The target is ribosome-binding factor A from the Terrabacteria group, a bacterial protein that helps the small ribosomal subunit mature. Its binding site spans a β-sheet, the adjoining loops and helices near both ends of the chain.

Target sequence: MSSRRRQQVGDLIRDHVSEILASEMKDPRLGMVSITHVEMSPDLRYATLNTSVYGSEEEQQETIQALSGASGYIRRLLAPRMRIRHIPSIRFRLDHSMEHAEQITRTLNEIQPQDDETTSEKKDDESTRS

The starting design is a three-helix minibinder of 70 residues: SRLRRIFARLARRFRPPRATERFILRHFERAERENGPDSEEAIKILLFFAHVAYQLEKYRREYRELEREQ

Backbone model:
Amino acid sequence: MSSRRRQQVGDLIRDHVSEILASEMKDPRLGMVSITHVEMSPDLRYATLNTSVYGSEEEQQETIQALSGASGYIRRLLAPRMRIRHIPSIRFRLDHSMEHAEQITRTLNEIQPQDDETTSEKKDDESTRS
Amino acid sequence: SRLRRIFARLARRFRPPRATERFILRHFERAERENGPDSEEAIKILLFFAHVAYQLEKYRREYRELEREQ
């Protein structure tokens, strides 16, 4: 199976599972989660979903356990959203990309207005009472 | 708010899936209402969104490189 097809199927699963998590899952134990990448097996029978989870390490593990317990349900919700003969088995894996902390900080600095606006204008003080 | 503007710029720059953006934004807006617009909780959620956006863009870049190297 070509690399392009595996990636296309993986991207579809990411998008559909993201929608399912946002709209269909009402378990209060599920915190804020995002599927960042899906690794497909060569035969497209297995999908490993790299999952970023907001919270402490303990909360992250609890969320992964809850997602793993719901994997069969999520797979059933996925089936009508995909046009493939065999819907893959779903596995969730915690994404621990802590080595990106410096890059994330740099990214935020690149898109933030510099403090120029804050240091030169008093209007910001008045607008903080939203 | 200031943090809300940063959120919007992250979304524009990295173009995450709409479901991802809406889901995190909902939590961010709740944190702003319950804890304040510059609260530590709102900041933590914004950093989480930046992390997610970075990861999604990293994968997109890898895919574009694979296309070019074919």

All structures here are modelled, and every effect on binding comes from a calculation rather than an experiment. Each mutant is compared with its parent, the best design so far, and replacements always refer to the binder.

What happens with N35R in helix 2 and H51Y in helix 3?

Prediction: Affinity is about the same, and the parent stays. Position 35 makes no lasting target contact with either side chain. Tyrosine at 51 gives up histidine's hydrogen bond to target S52 but lies against target S52, H100 and I104, while binder Y59 gains a hydrogen bond to target N50. These changes may offset one another.

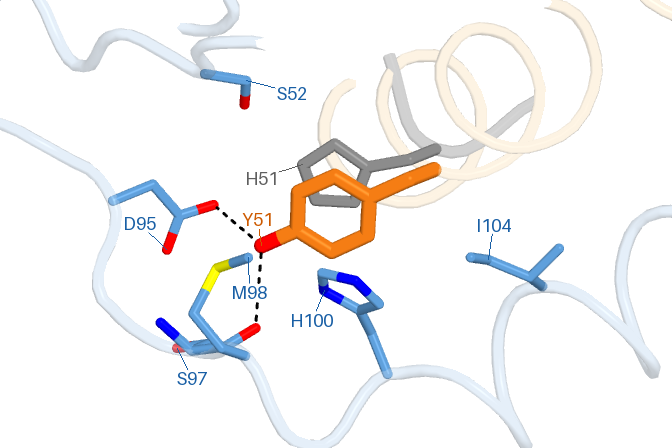
H51Y, with the old side chain gray, the new one orange and target residues, including S52, H100 and I104, blue. The close-ups each come from a single predicted structure, whose polar contacts are dashed; only those that persist from model to model count as bonds in the text.

How does L47F/L56P/E67L, all in helix 3, fare?

Prediction: Affinity is far lower, so the mutant is dropped. In the parent, L47 meets target L108, L56 meets target T36, and E67 grazes target R4. The mutant cannot be placed reliably on the target. Proline may disrupt the main binding helix, though its effect is not isolated.

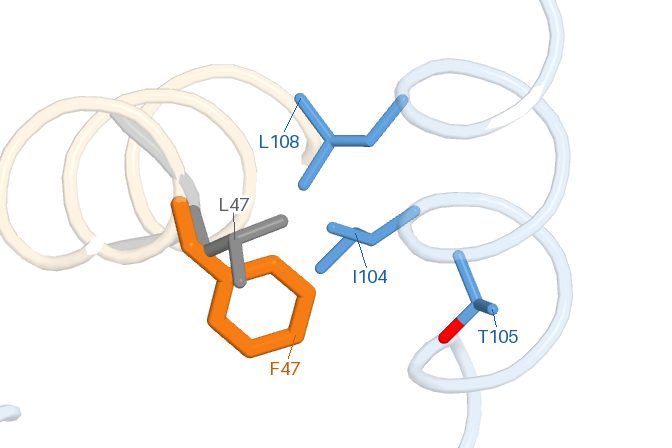
L47F beside target I104, T105 and L108.

What does Q55K in helix 3 do on its own?

Prediction: Affinity is higher, and this mutant becomes the parent. Glutamine hydrogen-bonds to target D95 and H100. Lysine exchanges those bonds for a salt bridge to D95 and still touches target T36. Pairing opposite charges plausibly helps, as may a new salt bridge between binder R13 and target E110.

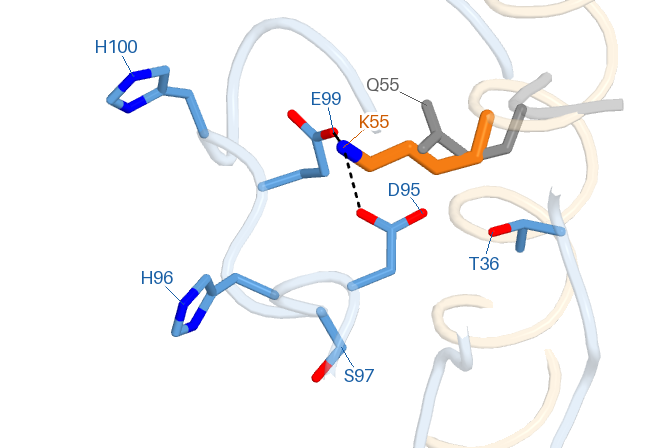
Q55K with target T36, D95 and H100.

What follows from F23R/I24V in helix 2?

Prediction: The mutant has much lower affinity and is set aside. Binder F23 covers target A22, M32 and V33, whereas arginine hydrogen-bonds to the target backbone at L21 and G31. Valine at 24 retains contact with target M32, but binder R26 loses its hydrogen bond to the backbone of target A22. A charged group may suit this nonpolar patch poorly.

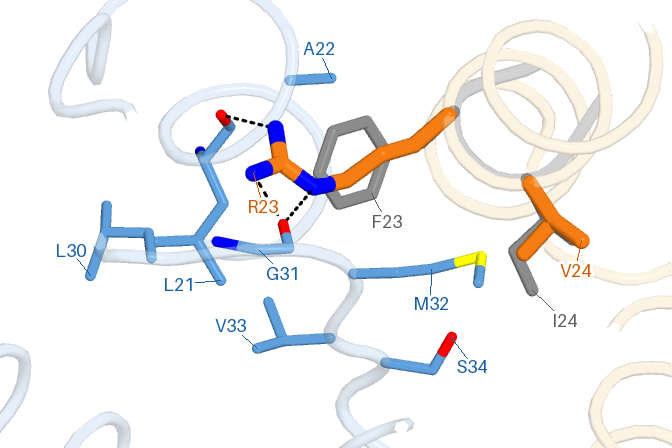
F23R/I24V near target L21, A22, G31 and M32.

How does L10F/R13K in helix 1 compare with the parent?

Prediction: Its affinity is lower, and neither replacement is kept. Leucine at 10 touches target L108 and I111, while phenylalanine touches I104 and L108. Lysine at 13 preserves the charge but loses arginine's salt bridge to target E110 and its contact with I111. A looser hold on that end of the target helix is a likely cause.

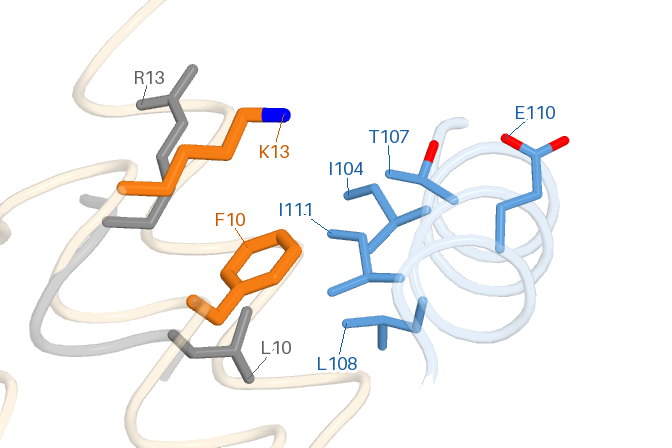
L10F/R13K alongside target I104, L108, E110 and I111.

What is the effect of H27Y/I43L/Y63D, spread over helices 2 and 3?

Prediction: Higher affinity makes this the new parent. Tyrosine at 27 keeps histidine's contact with target M32 and adds a hydrogen bond to the backbone of target G31. Position 43 has no stable contact before or after. Aspartate at 63 stays against target Q7 and gains a backbone hydrogen bond with it, despite the like charge of target D11 nearby. Binder Y59 also bonds to target N50. The added hydrogen bonds may help, but no single replacement can take the credit.

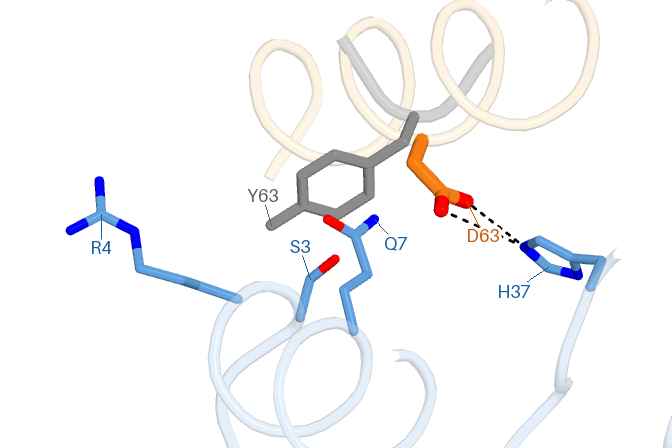
Y63D with target S3, R4, Q7 and H37.

Where does F23V/K55F, in helices 2 and 3, lead?

Prediction: Affinity is higher, and both replacements carry forward. Valine at 23 still reaches target A22 but no longer M32 or V33. Phenylalanine at 55 rests against target T36 and D95 without lysine's salt bridge, and binder Y59 settles against target N50. The salt bridge is evidently dispensable. Aromatic packing may compensate, although the contacts do not fully explain the gain.

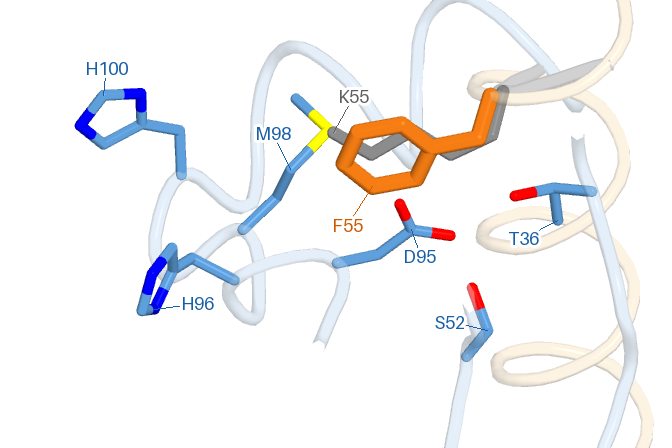
K55F among target T36, D95, H96 and H100.

What comes of V52A/D63F in helix 3?

Prediction: Affinity is far lower, and the parent stands. Alanine at 52 only brushes target S34, against which valine sits. Phenylalanine at 63 still touches target Q7 but loses the hydrogen bonds that D63 makes with target Q7 and H37 in this parent. Binder F55 also parts from target D95. Both lost packing and lost polar contacts could contribute.

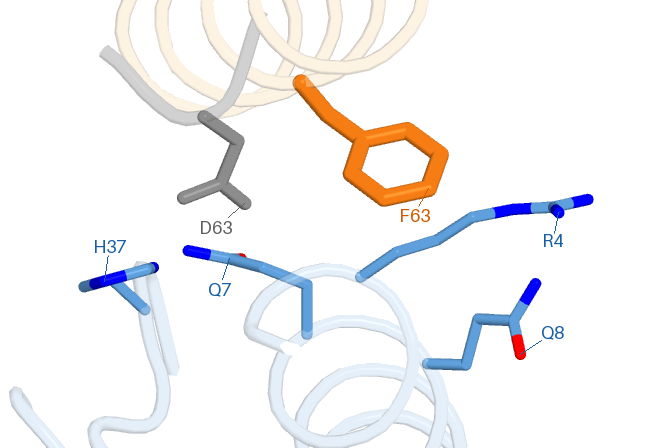
D63F near target R4, Q7, Q8 and H37.

How does the design respond to I45W/Q70N, in helix 3 and the tail?

Prediction: The pair gives lower affinity and is discarded. Tryptophan at 45 adds target Y54 to the existing M32 contact, while asparagine at 70 lets go of target S3. The binder shifts, and its L10 and R13 lose target I111. The bulky ring may gain local contact at the expense of the overall fit.

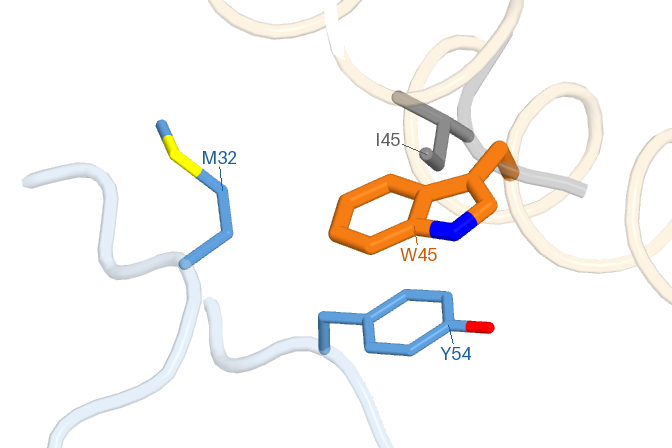
I45W beside target M32 and Y54.

What about R5Y/I24L/F55E, one replacement in each helix?

Prediction: Affinity comes out lower, leaving the parent in place. Tyrosine at 5 newly reaches target P113, and leucine at 24 maintains contact with target M32. Glutamate at 55 still touches target T36 but brings negative charge close to target D95, which loses its hydrogen bond with binder Y59. Repulsion is a reasonable inference, since lysine and phenylalanine are both accommodated here.

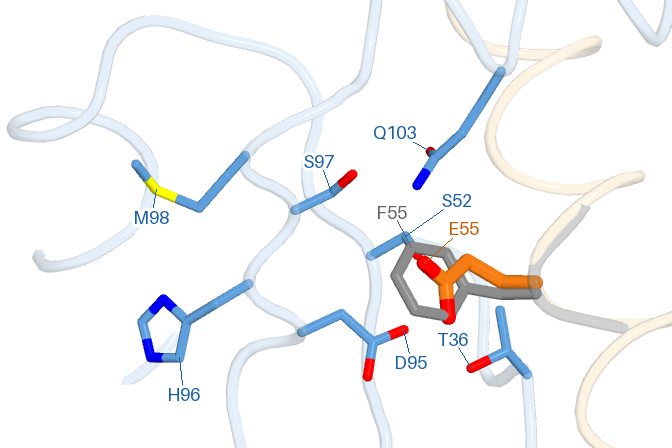
F55E with target T36, D95 and H96.

What results from I45K/F48L/E67S in helix 3?

Prediction: Affinity is much lower, and the parent is retained. No dependable model of the complex emerges. In the parent, I45 touches target M32, F48 spans target M32, S52, V53 and Y54, and E67 is peripheral. Adding a charge and removing an aromatic ring probably disturb the packing around target M32.

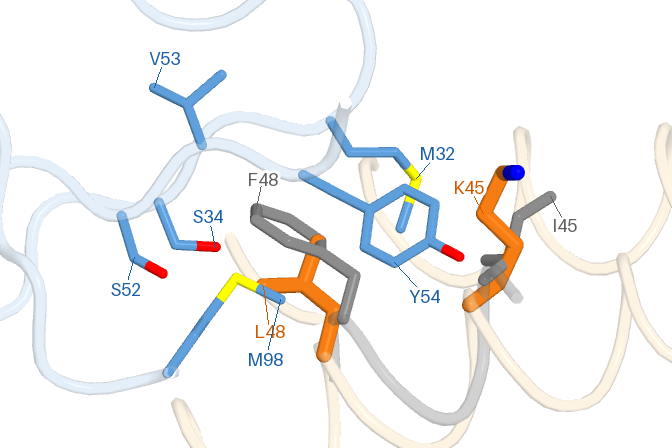
I45K/F48L near target M32, S52, V53 and Y54.

How does L10D/A19T/F48I, across all three helices, turn out?

Prediction: With far lower affinity, it is not kept. Its position on the target is uncertain. The parent sets L10 against target I111, A19 against target S18 and E19, and F48 across the sheet. Charge at 10, crowding at 19 or loss of the ring at 48 could each be responsible.

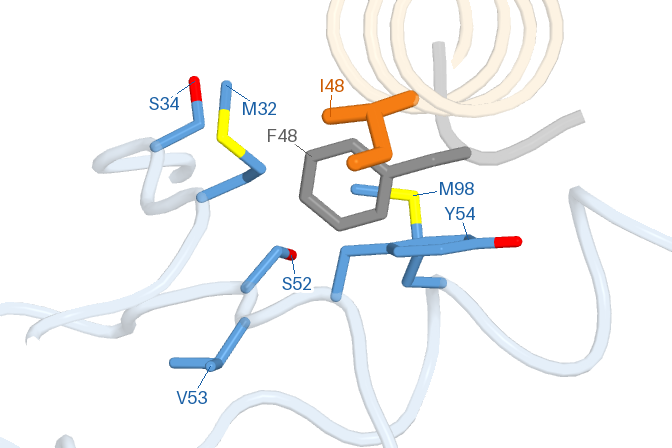
F48I with target M32, S52, V53 and Y54.

What does Y27D/Q70F, in helix 2 and the tail, change?

Prediction: Affinity is much lower, so the parent continues. Aspartate at 27 still contacts target M32, while phenylalanine at 70 loses glutamine's contact with target S3. A short, charged side chain is probably a poorer partner for methionine than a ring, though the contacts alone hardly explain so large a drop.

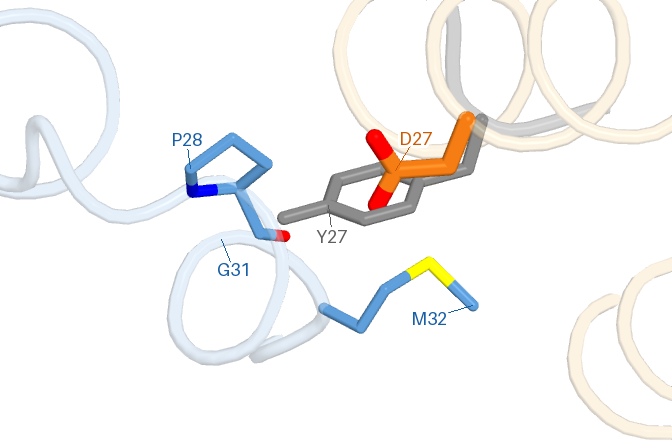
Y27D beside target P28, G31 and M32.

What is expected of A50I alone, in helix 3?

Prediction: Affinity is essentially unchanged, and alanine stays. Isoleucine extends the contact from target L108 to I104 and T107 as well, but binder R13 loses target I111. There seems to be room for a larger side chain, without a net benefit.

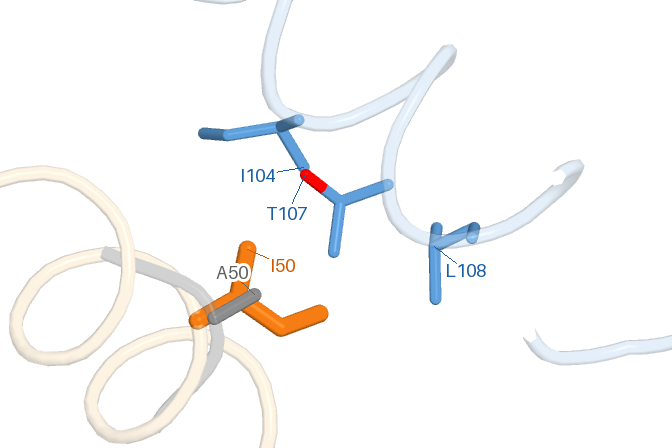
A50I alongside target I104, T107 and L108.

How does R2Y/Y27H/F55Y, in helices 1, 2 and 3 respectively, compare?

Prediction: Affinity is similar, and the parent remains. Position 2 forms no persistent contact either way, and histidine at 27 still meets target M32. Tyrosine at 55 keeps the contacts with target T36 and D95 and adds hydrogen bonds to target H100 and the H96 backbone. These may merely repay the cost of removing water from the hydroxyl, or be offset by Y27H.

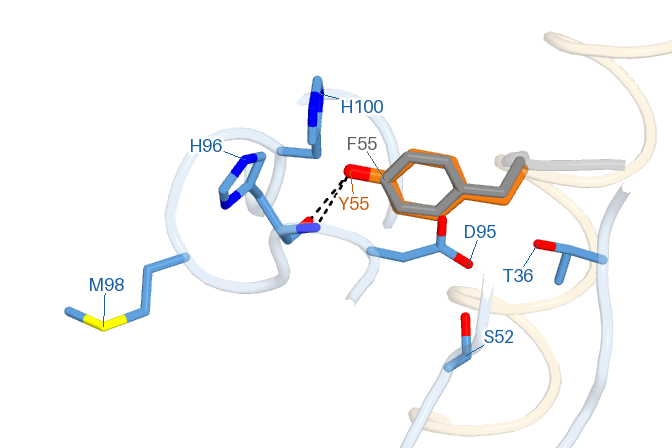
F55Y among target T36, D95, H96 and H100.

What happens with L10I/F14L/R22Y in helices 1 and 2?

Prediction: Far lower affinity rules this mutant out. It has no reliably modelled binding position. In the parent, L10 and F14 lie against target I111 and T107 respectively, while R22 only skims target A22. Reshaping the nonpolar face of helix 1 may spoil its fit.

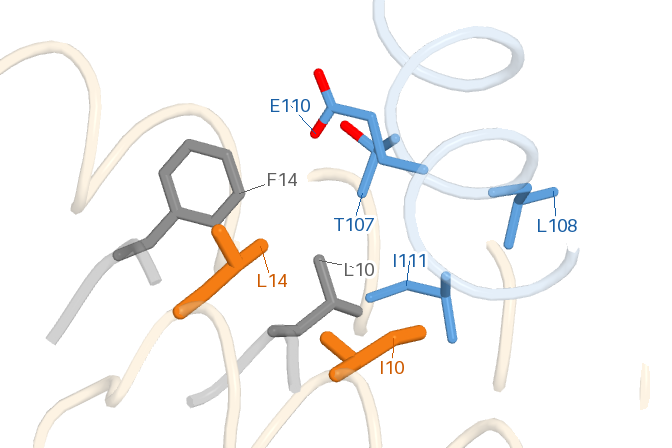
L10I/F14L near target T107, L108 and I111.

The best design overall carries F23V/H27Y/I43L/Q55F/Y63D relative to the start. Its predicted affinity is far higher, and its interface is modelled with confidence.

Final sequence: SRLRRIFARLARRFRPPRATERVILRYFERAERENGPDSEEALKILLFFAHVAYFLEKYRREDRELEREQ

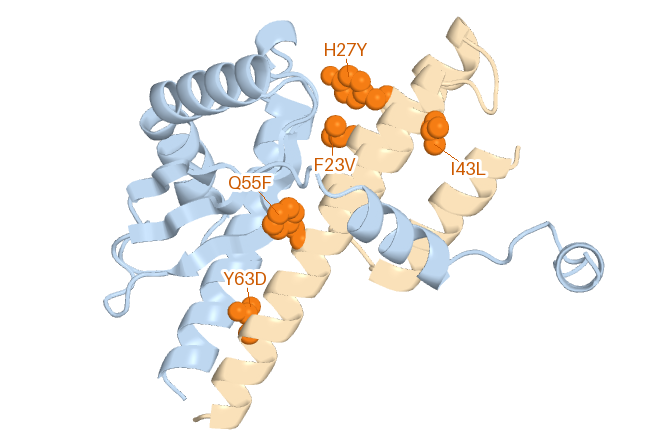
The final complex, with the target pale blue, the binder pale orange and side chains that differ from the start as orange spheres.

The predictions favor a binder that lays helix 3 across the target's sheet, with helices 1 and 2 covering neighboring nonpolar patches. Since most replacements come in groups, individual preferences are inferences. On helix 3, the favored pattern is aromatic F48 and aliphatic I45 around target M32, with V52 and L56 against target S34 and T36, and Y59 hydrogen-bonding to target N50 and D95. At binder position 55, lysine improves on glutamine, and aromatic rings also fit well. At 63, aspartate offers hydrogen bonds with target Q7 and H37.

On the flanks, the predictions favor keeping binder L10, R13 and F14 against the target's C-terminal helix, a nonpolar residue at 23 and a ring at 27. They argue against proline within helix 3, negative charge facing target D95, charged side chains around target M32, tryptophan at binder position 45 and smaller side chains at 48 or 52. Extra local contacts alone do not ensure higher predicted affinity.